Designing a minibinder against an ANTAR domain-containing protein

The target is an ANTAR domain-containing protein from Actinomycetes.

Target sequence: MSSLRVAQILASVAGDVSATTTLPQRLVDACADALPVSGAGIALMTDAGPAGTVAVTDRVASLMEDLQFTLGEGPCVDSSLWGRPVLEPDLATTGPARWPGFSAGALEAGIGAVFALPLRVGGIRLGVLDLYRDQPGALTSLELTEALAHADAATAILLHLQARTPANGAGAGLIPVVEDHATVHQATGIVSVHADVTLTEALGLLRARAFAADRPIVALAHDVVAGLVHFTNGGGEIDNG

Starting binder: SDDEIIELIELILIALMIKIFKALEKRIKASSSDSDTSDDDDEDKSEKEAKIARTLFKIFMKLLKKIKKRLKK

Predicted starting complex, target first:
Amino acid sequence: MSSLRVAQILASVAGDVSATTTLPQRLVDACADALPVSGAGIALMTDAGPAGTVAVTDRVASLMEDLQFTLGEGPCVDSSLWGRPVLEPDLATTGPARWPGFSAGALEAGIGAVFALPLRVGGIRLGVLDLYRDQPGALTSLELTEALAHADAATAILLHLQARTPANGAGAGLIPVVEDHATVHQATGIVSVHADVTLTEALGLLRARAFAADRPIVALAHDVVAGLVHFTNGGGEIDNG
Amino acid sequence: SDDEIIELIELILIALMIKIFKALEKRIKASSSDSDTSDDDDEDKSEKEAKIARTLFKIFMKLLKKIKKRLKK
Repeated sequence: MSSLRVAQILASVAGDVSATTTLPQRLVDACADALPVSGAGIALMTDAGPAGTVAVTDRVASLMEDLQFTLGEGPCVDSSLWGRPVLEPDLATTGPARWPGFSAGALEAGIGAVFALPLRVGGIRLGVLDLYRDQPGALTSLELTEALAHADAATAILLHLQARTPANGAGAGLIPVVEDHATVHQATGIVSVHADVTLTEALGLLRARAFAADRPIVALAHDVVAGLVHFTNGGGEIDNG
Repeated sequence: SDDEIIELIELILIALMIKIFKALEKRIKASSSDSDTSDDDDEDKSEKEAKIARTLFKIFMKLLKKIKKRLKK
């Protein structure tokens, strides 16, 4: 049953190469249509943690991924670390004890429940399929089975994309995600020098500024590398706008 | 189109391989509770599973590359 369902999902999202949407985008859209969730996203993960966002259904899903990438904490990070689903059906009640920073931002954005499903094959860590609801509520056993089938389909898609561009370990559709991660590292180095802080502190400043400005960290990183945003000693930030 | 069919076949083969890896992991974990090898019991079962999975993955990826080349001819 589940293997047939995975094949059905893949058949439904495979399509015209001239379409404006990517395979990962079509998968998260199909997942959100098939399940009683408000949105979904796919995060690319490495052994070092979140590497970027591959696809999202909406702005709230994008924020959900960006919070975890920016803060280095959340259901997605835990799911990747443990290799198990992380199911949080009532974020307001139990989330703050588990993920204080993620929960604060996610609750403010209207997220009531989060379900993170690992995308992996054996010891090979690829990513996480994140689902959210705007209201509290668990997935039923059947709904979880359906979500896991979509996670298996997403895993196949990521491996497929990775196989098309093996030089960097990412597929053709994953090259921008890898490049964006490199840009964040470059920006972190610049902030470290200009603010006279450690690399860890610089990454924290970059993440905090991105969160406070409601911007993706990658967008802020590009501005830092381009010289449009500066960080100074003493904790102040200066925009050259 | 031929490119769409090739893509779907590749995705289905990958999905099948994922199913095989997960079934293999399940069998390895089930057999570890029934182990009859006492002197090397400290050997990491998780490491053996990872090595098996990596080997099967490499073989599978080589097969995909060969299939892709033949279909692109």

Every gain, loss and tie described here, like every structure, is computed rather than measured.

1. Does the binder hold more tightly or more loosely with E to W at position 10, L to E at 11, A to I at 15 and E to K at 25? Prediction: more loosely. Neither version can be placed reliably on the target, so contacts cannot explain the drop. The starting design stays.

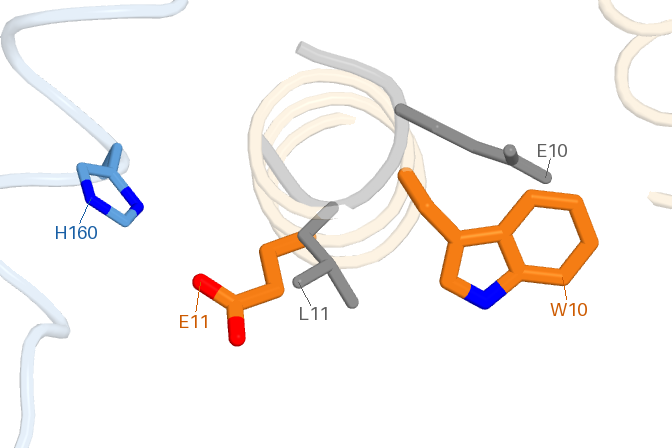
L to E at 11 and E to W at 10 near target H160, with the old binder laid onto the new pose (old side chains gray, new orange, target residues blue). Each close-up shows one of several predicted models, with close polar atoms joined by dashes; only those that persist from model to model count as bonds in the text.

2. True or false: E to A at position 4 and F to Y at 57 weaken binding? Prediction: false, it improves, and both replacements carry forward. The binder now has a credible pose. Its Y57 rests against target I124 and L159 and hydrogen-bonds to Q162, while its A4 only grazes the target. The added hydroxyl plausibly helps, though neither replacement is tested alone.

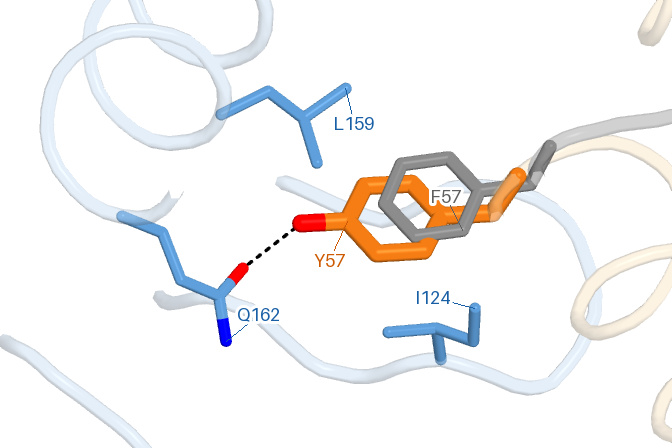
F to Y at 57, with target I124, L159 and Q162.

3. Suppose we swap in L to K at position 8, I to R at 12, F to D at 21 and E to R at 25. Is that an upgrade? Prediction: no, a large downgrade, and the set is dropped. No reliable pose remains. Binder L8 had covered target L10, A11 and A14, and binder F21 had met target V121 and G122. Charges probably suit these nonpolar patches poorly.

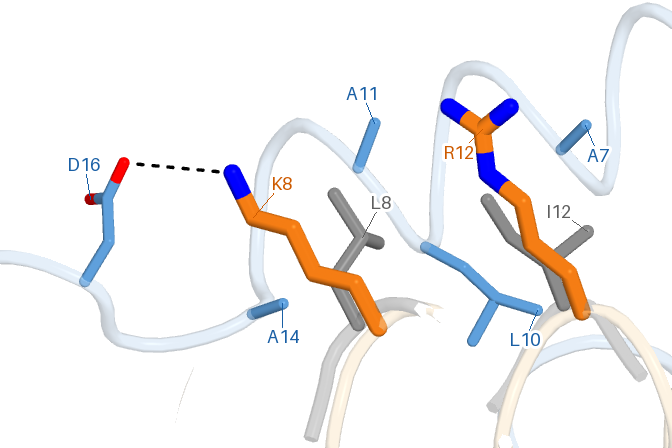
L to K at 8 and I to R at 12, with target A7, L10, A11 and A14.

4. Do E to L at position 7, L to H at 11, I to K at 18 and Y to K at 57 strengthen or weaken the grip? Prediction: they weaken it greatly and are discarded. The pose becomes uncertain. Binder L11 had packed against target L10, I157 and H160, and binder I18 against target V121, T155, A156 and L159. Burying polar groups there is likely costly, as is giving up the hydrogen bonds of binder E7 and Y57.

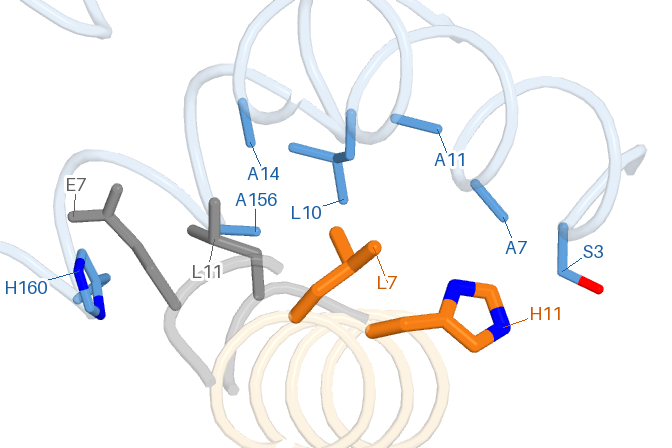
L to H at 11 and E to L at 7, laid onto the earlier pose near target L10, A14 and H160.

5. Is binding tighter or looser with A to Y at position 15, K to N at 22, A to E at 53 and K to R at 65? Prediction: tighter, and all four are kept. Where alanine hardly reached, binder Y15 meets target S3, V6 and D152 and hydrogen-bonds to S3. Binder N22, E53 and R65 bond to the target backbone at G122, G123 and Q162, respectively. Together these gains seem to outweigh losing the salt bridge from binder K22 to target D152.

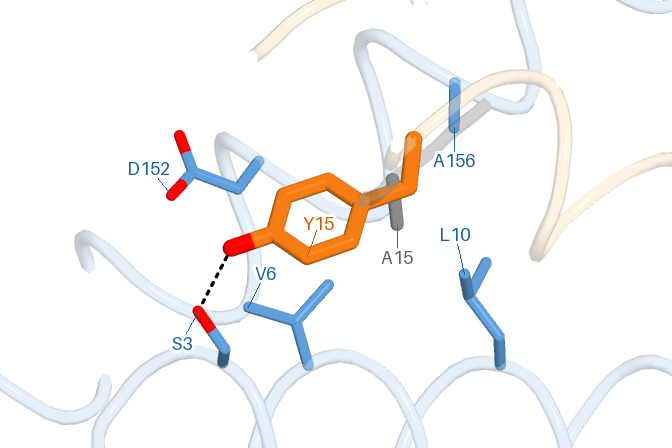
A to Y at 15, with target S3, V6 and D152.

6. True or false: with E to Y at position 53 and R to Y at 65, binding falls below that of the best design so far? Prediction: true, so neither is kept. Binder Y53 only brushes target I124, and binder Y65 finds no lasting partner. Losing the hydrogen bonds to the target backbone at G123 and Q162 is a likely cause.

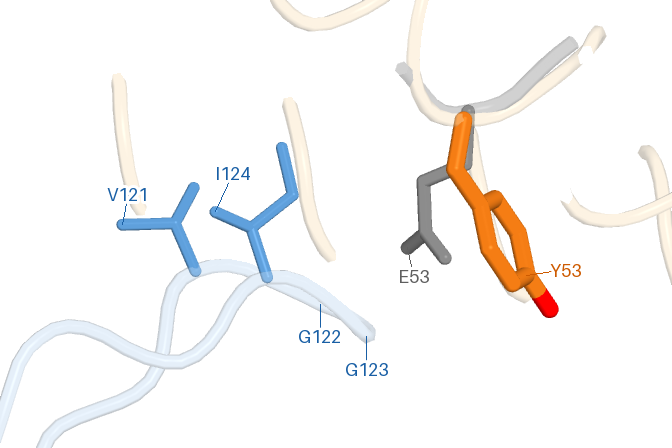
E to Y at 53, with target V121 through I124.

7. Would I to L at position 12 and K to R at 68 be an upgrade? Prediction: more of a wash, and neither is adopted. Binder L12 keeps target A7 but loses L10. Binder R68 trades a hydrogen bond with target H160 for packing against R164. Binder E10 also takes over from E7 in bonding to target H160, so the changes may balance.

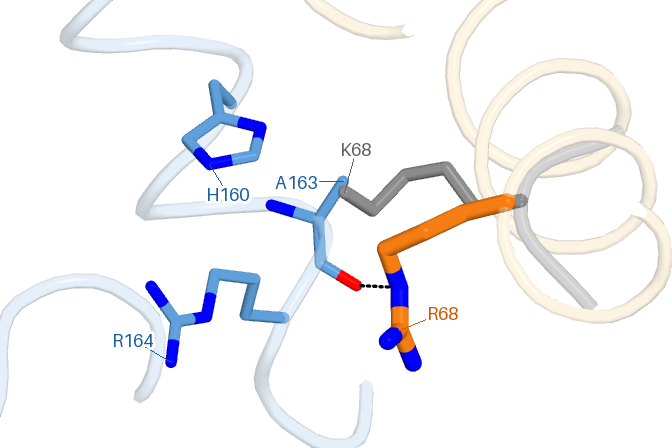
K to R at 68, with target H160, A163 and R164.

8. Does Y to L at position 57 weaken or strengthen the grip? Prediction: it weakens it, so tyrosine stays. Leucine still touches target I124 but loses L159 and the hydrogen bond to Q162. This lone replacement suggests that being nonpolar is not enough here: tyrosine's reach, its hydroxyl or both appear to matter.

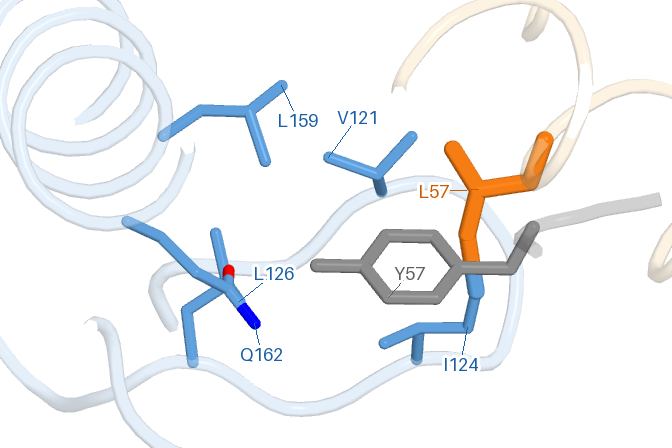
Y to L at 57, with target I124, L159 and Q162.

9. Does the binder hold more tightly or more loosely with I to T at position 14, A to S at 50, F to M at 60 and M to L at 61? Prediction: more tightly, and the set carries forward. Binder T14 and M60 keep their predecessors' partners, and S50 has none. Binder L61 and L64 both gain contact with target L159. Closer packing around that leucine may explain the gain, but no single replacement can be credited.

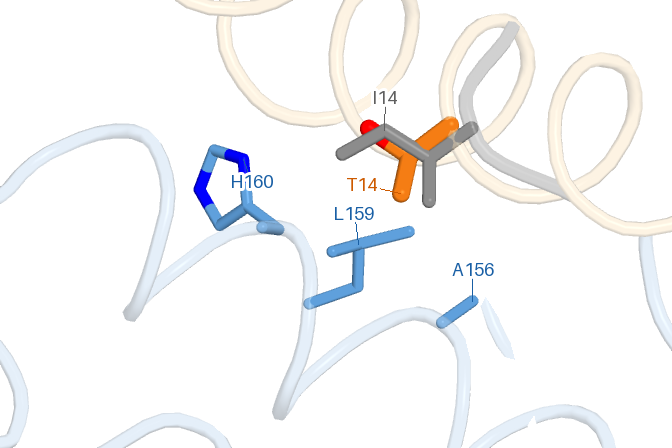
I to T at 14, with target A156, L159 and H160.

10. True or false: K to R at position 72 makes the binder bind less well? Prediction: false, it binds better, and arginine is kept. Either side chain puts a positive charge near the target's positive R164, so the contacts do not explain the improvement.

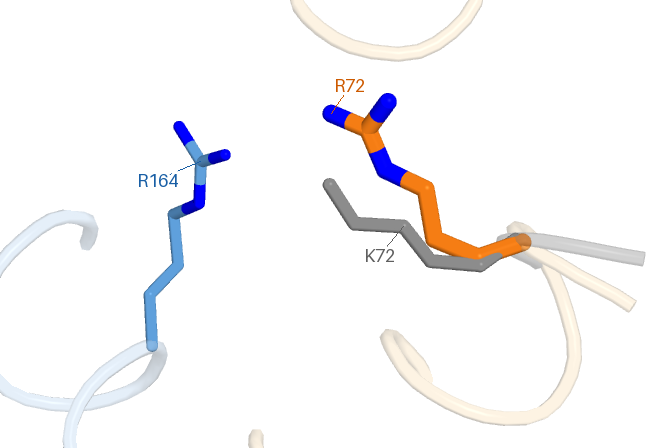
K to R at 72, with target R164.

11. Suppose we try S to W at position 1 and L to Y at 11. Is that an upgrade? Prediction: no, a large downgrade, and both are dropped. Binder position 1 has no lasting contact either way. Binder Y11 gains target A14 but loses I157, while binder E7 loses its hold on target L23, H160 and R164. The bulkier ring may fit poorly and dislodge its neighbor.

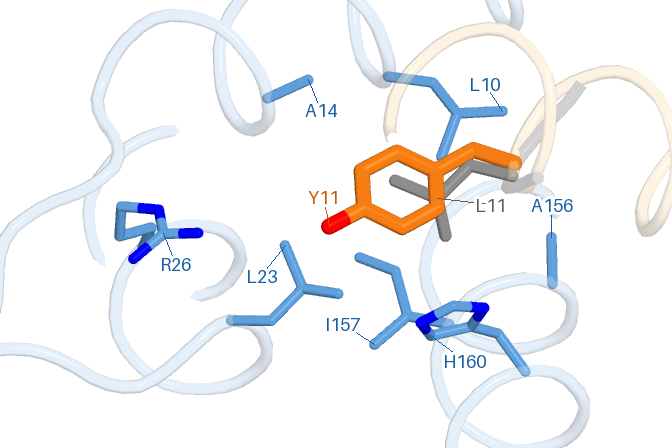
L to Y at 11, with target L10, A14, L23, I157 and H160.

12. Is the grip strengthened or weakened by I to A at position 5, I to L at 12, T to V at 14 and Y to K at 57? Prediction: weakened, so none is kept. Contacts at the first three positions are unchanged. Binder K57 retains only target I124, losing V121, L159 and Q162, and binder E53 loses its backbone hydrogen bond. As in trial 8, removing the tyrosine is the likely cause.

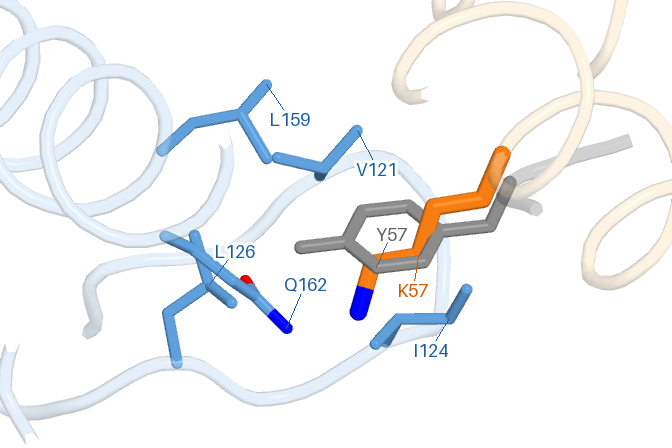
Y to K at 57, with target V121, I124, L159 and Q162.

13. Is binding tighter or looser with E to N at position 7, I to H at 18, K to A at 19 and E to S at 25? Prediction: looser, and the set is discarded. Binder N7 loses the salt bridge to target R164 and the hydrogen bond to H160, and binder A19 loses the bond to target S3. Binder H18 bonds to the target backbone at R120 but leaves A156 and L159. That new bond apparently cannot repay the combined losses.

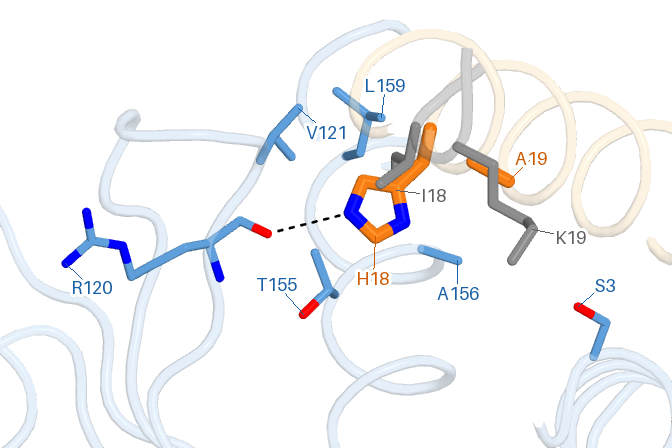
I to H at 18 and K to A at 19, with target S3, R120, V121 and L159.

14. True or false: I to L at position 12 and S to E at 46 reduce binding? Prediction: false, it is about the same, and the best design so far stands. Either nonpolar side chain at binder position 12 touches target A7, and binder position 46 makes no lasting contact, which fits a neutral result.

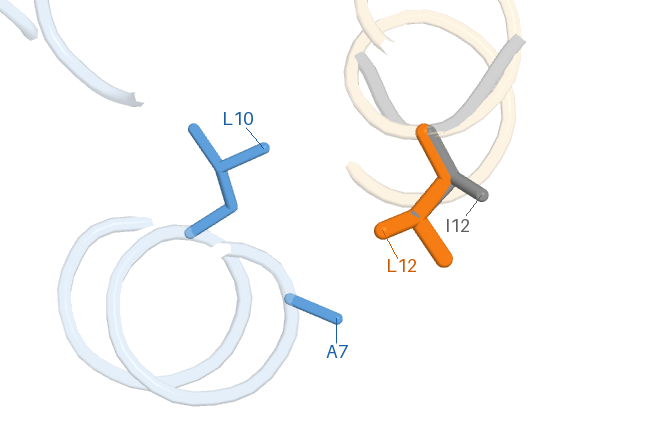
I to L at 12, with target A7 and L10.

15. Would L to M at position 11, E to K at 53, L to I at 61 and L to A at 64 be an upgrade? Prediction: no, a large downgrade, and none is kept. Binder M11 loses target I157, and binder K53 loses the backbone bond to target G123. Binder I61 lets go of target A163, and the binder's small A64 no longer reaches target L159. Any of these losses may contribute.

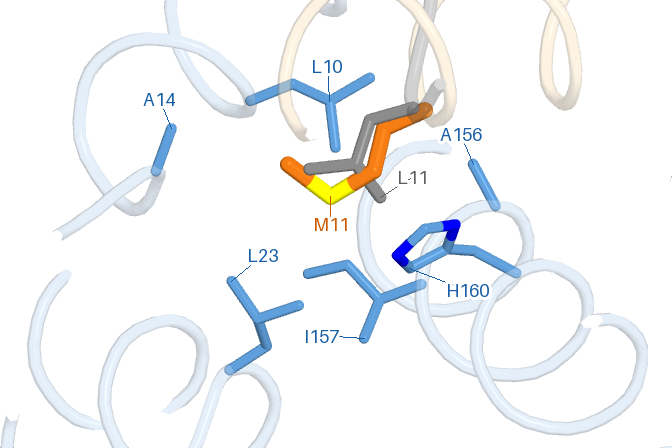
L to M at 11, with target L10, A14, L23, I157 and H160.

16. Does K to R at position 68, on its own, weaken or strengthen the grip? Prediction: neither, and lysine stays. Arginine leaves target H160 and A163 to lie against R164, while binder R72 no longer sits near that like charge. Reduced repulsion may offset the lost contacts.

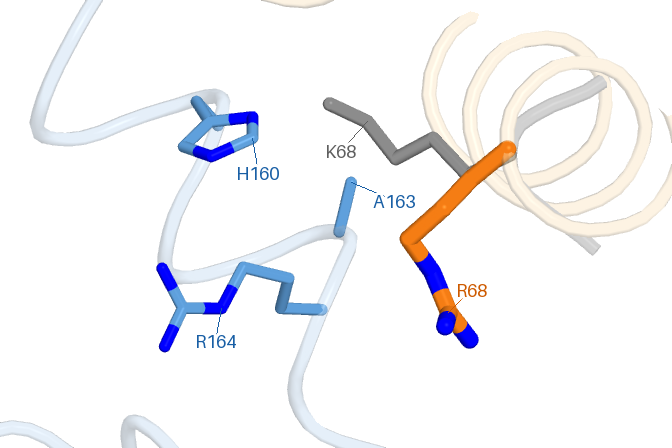
K to R at 68, with target H160, A163 and R164.

The best design overall carries the replacements from trials 2, 5, 9 and 10, and is predicted to bind far better than the start, with a confidently modelled interface.

Final binder: SDDAIIELIELILTYLMIKIFNALEKRIKASSSDSDTSDDDDEDKSEKESKIERTLYKIMLKLLRKIKKRLRK

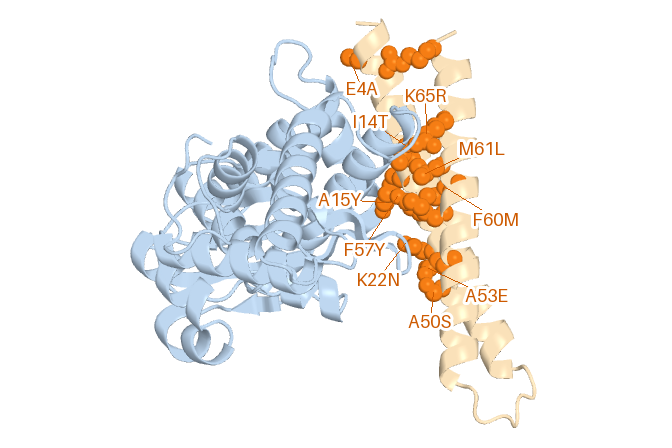
The final complex, with the target pale blue, the binder pale orange and side chains that differ from the start as orange spheres.

The predictions favor a nonpolar core spread over two binder helices. On the first, L8 and L11 cover the patch around target L10, with the leucine at 11 also reaching target I157, while binder I18 and F21 cover target V121. On the second, M60, L61 and L64 gather around target L159. Tyrosine at binder position 57 has especially direct support, combining broad packing with a hydrogen bond to target Q162.

Around that core, the predictions favor polar side chains with specific partners: binder E7 for target H160 and R164, binder Y15 and K19 for target S3, and binder N22, E53 and R65 for the target backbone. Arginine is preferred to lysine at binder position 72, for unclear reasons, while 12 and 68 tolerate the conservative replacements tried.

The predictions disfavor leucine in place of binder Y57. On the less direct evidence of grouped replacements, they also disfavor charges in the core, exchanging the leucine at 11, shrinking the one at 64, and giving up the glutamates at 7 and 53.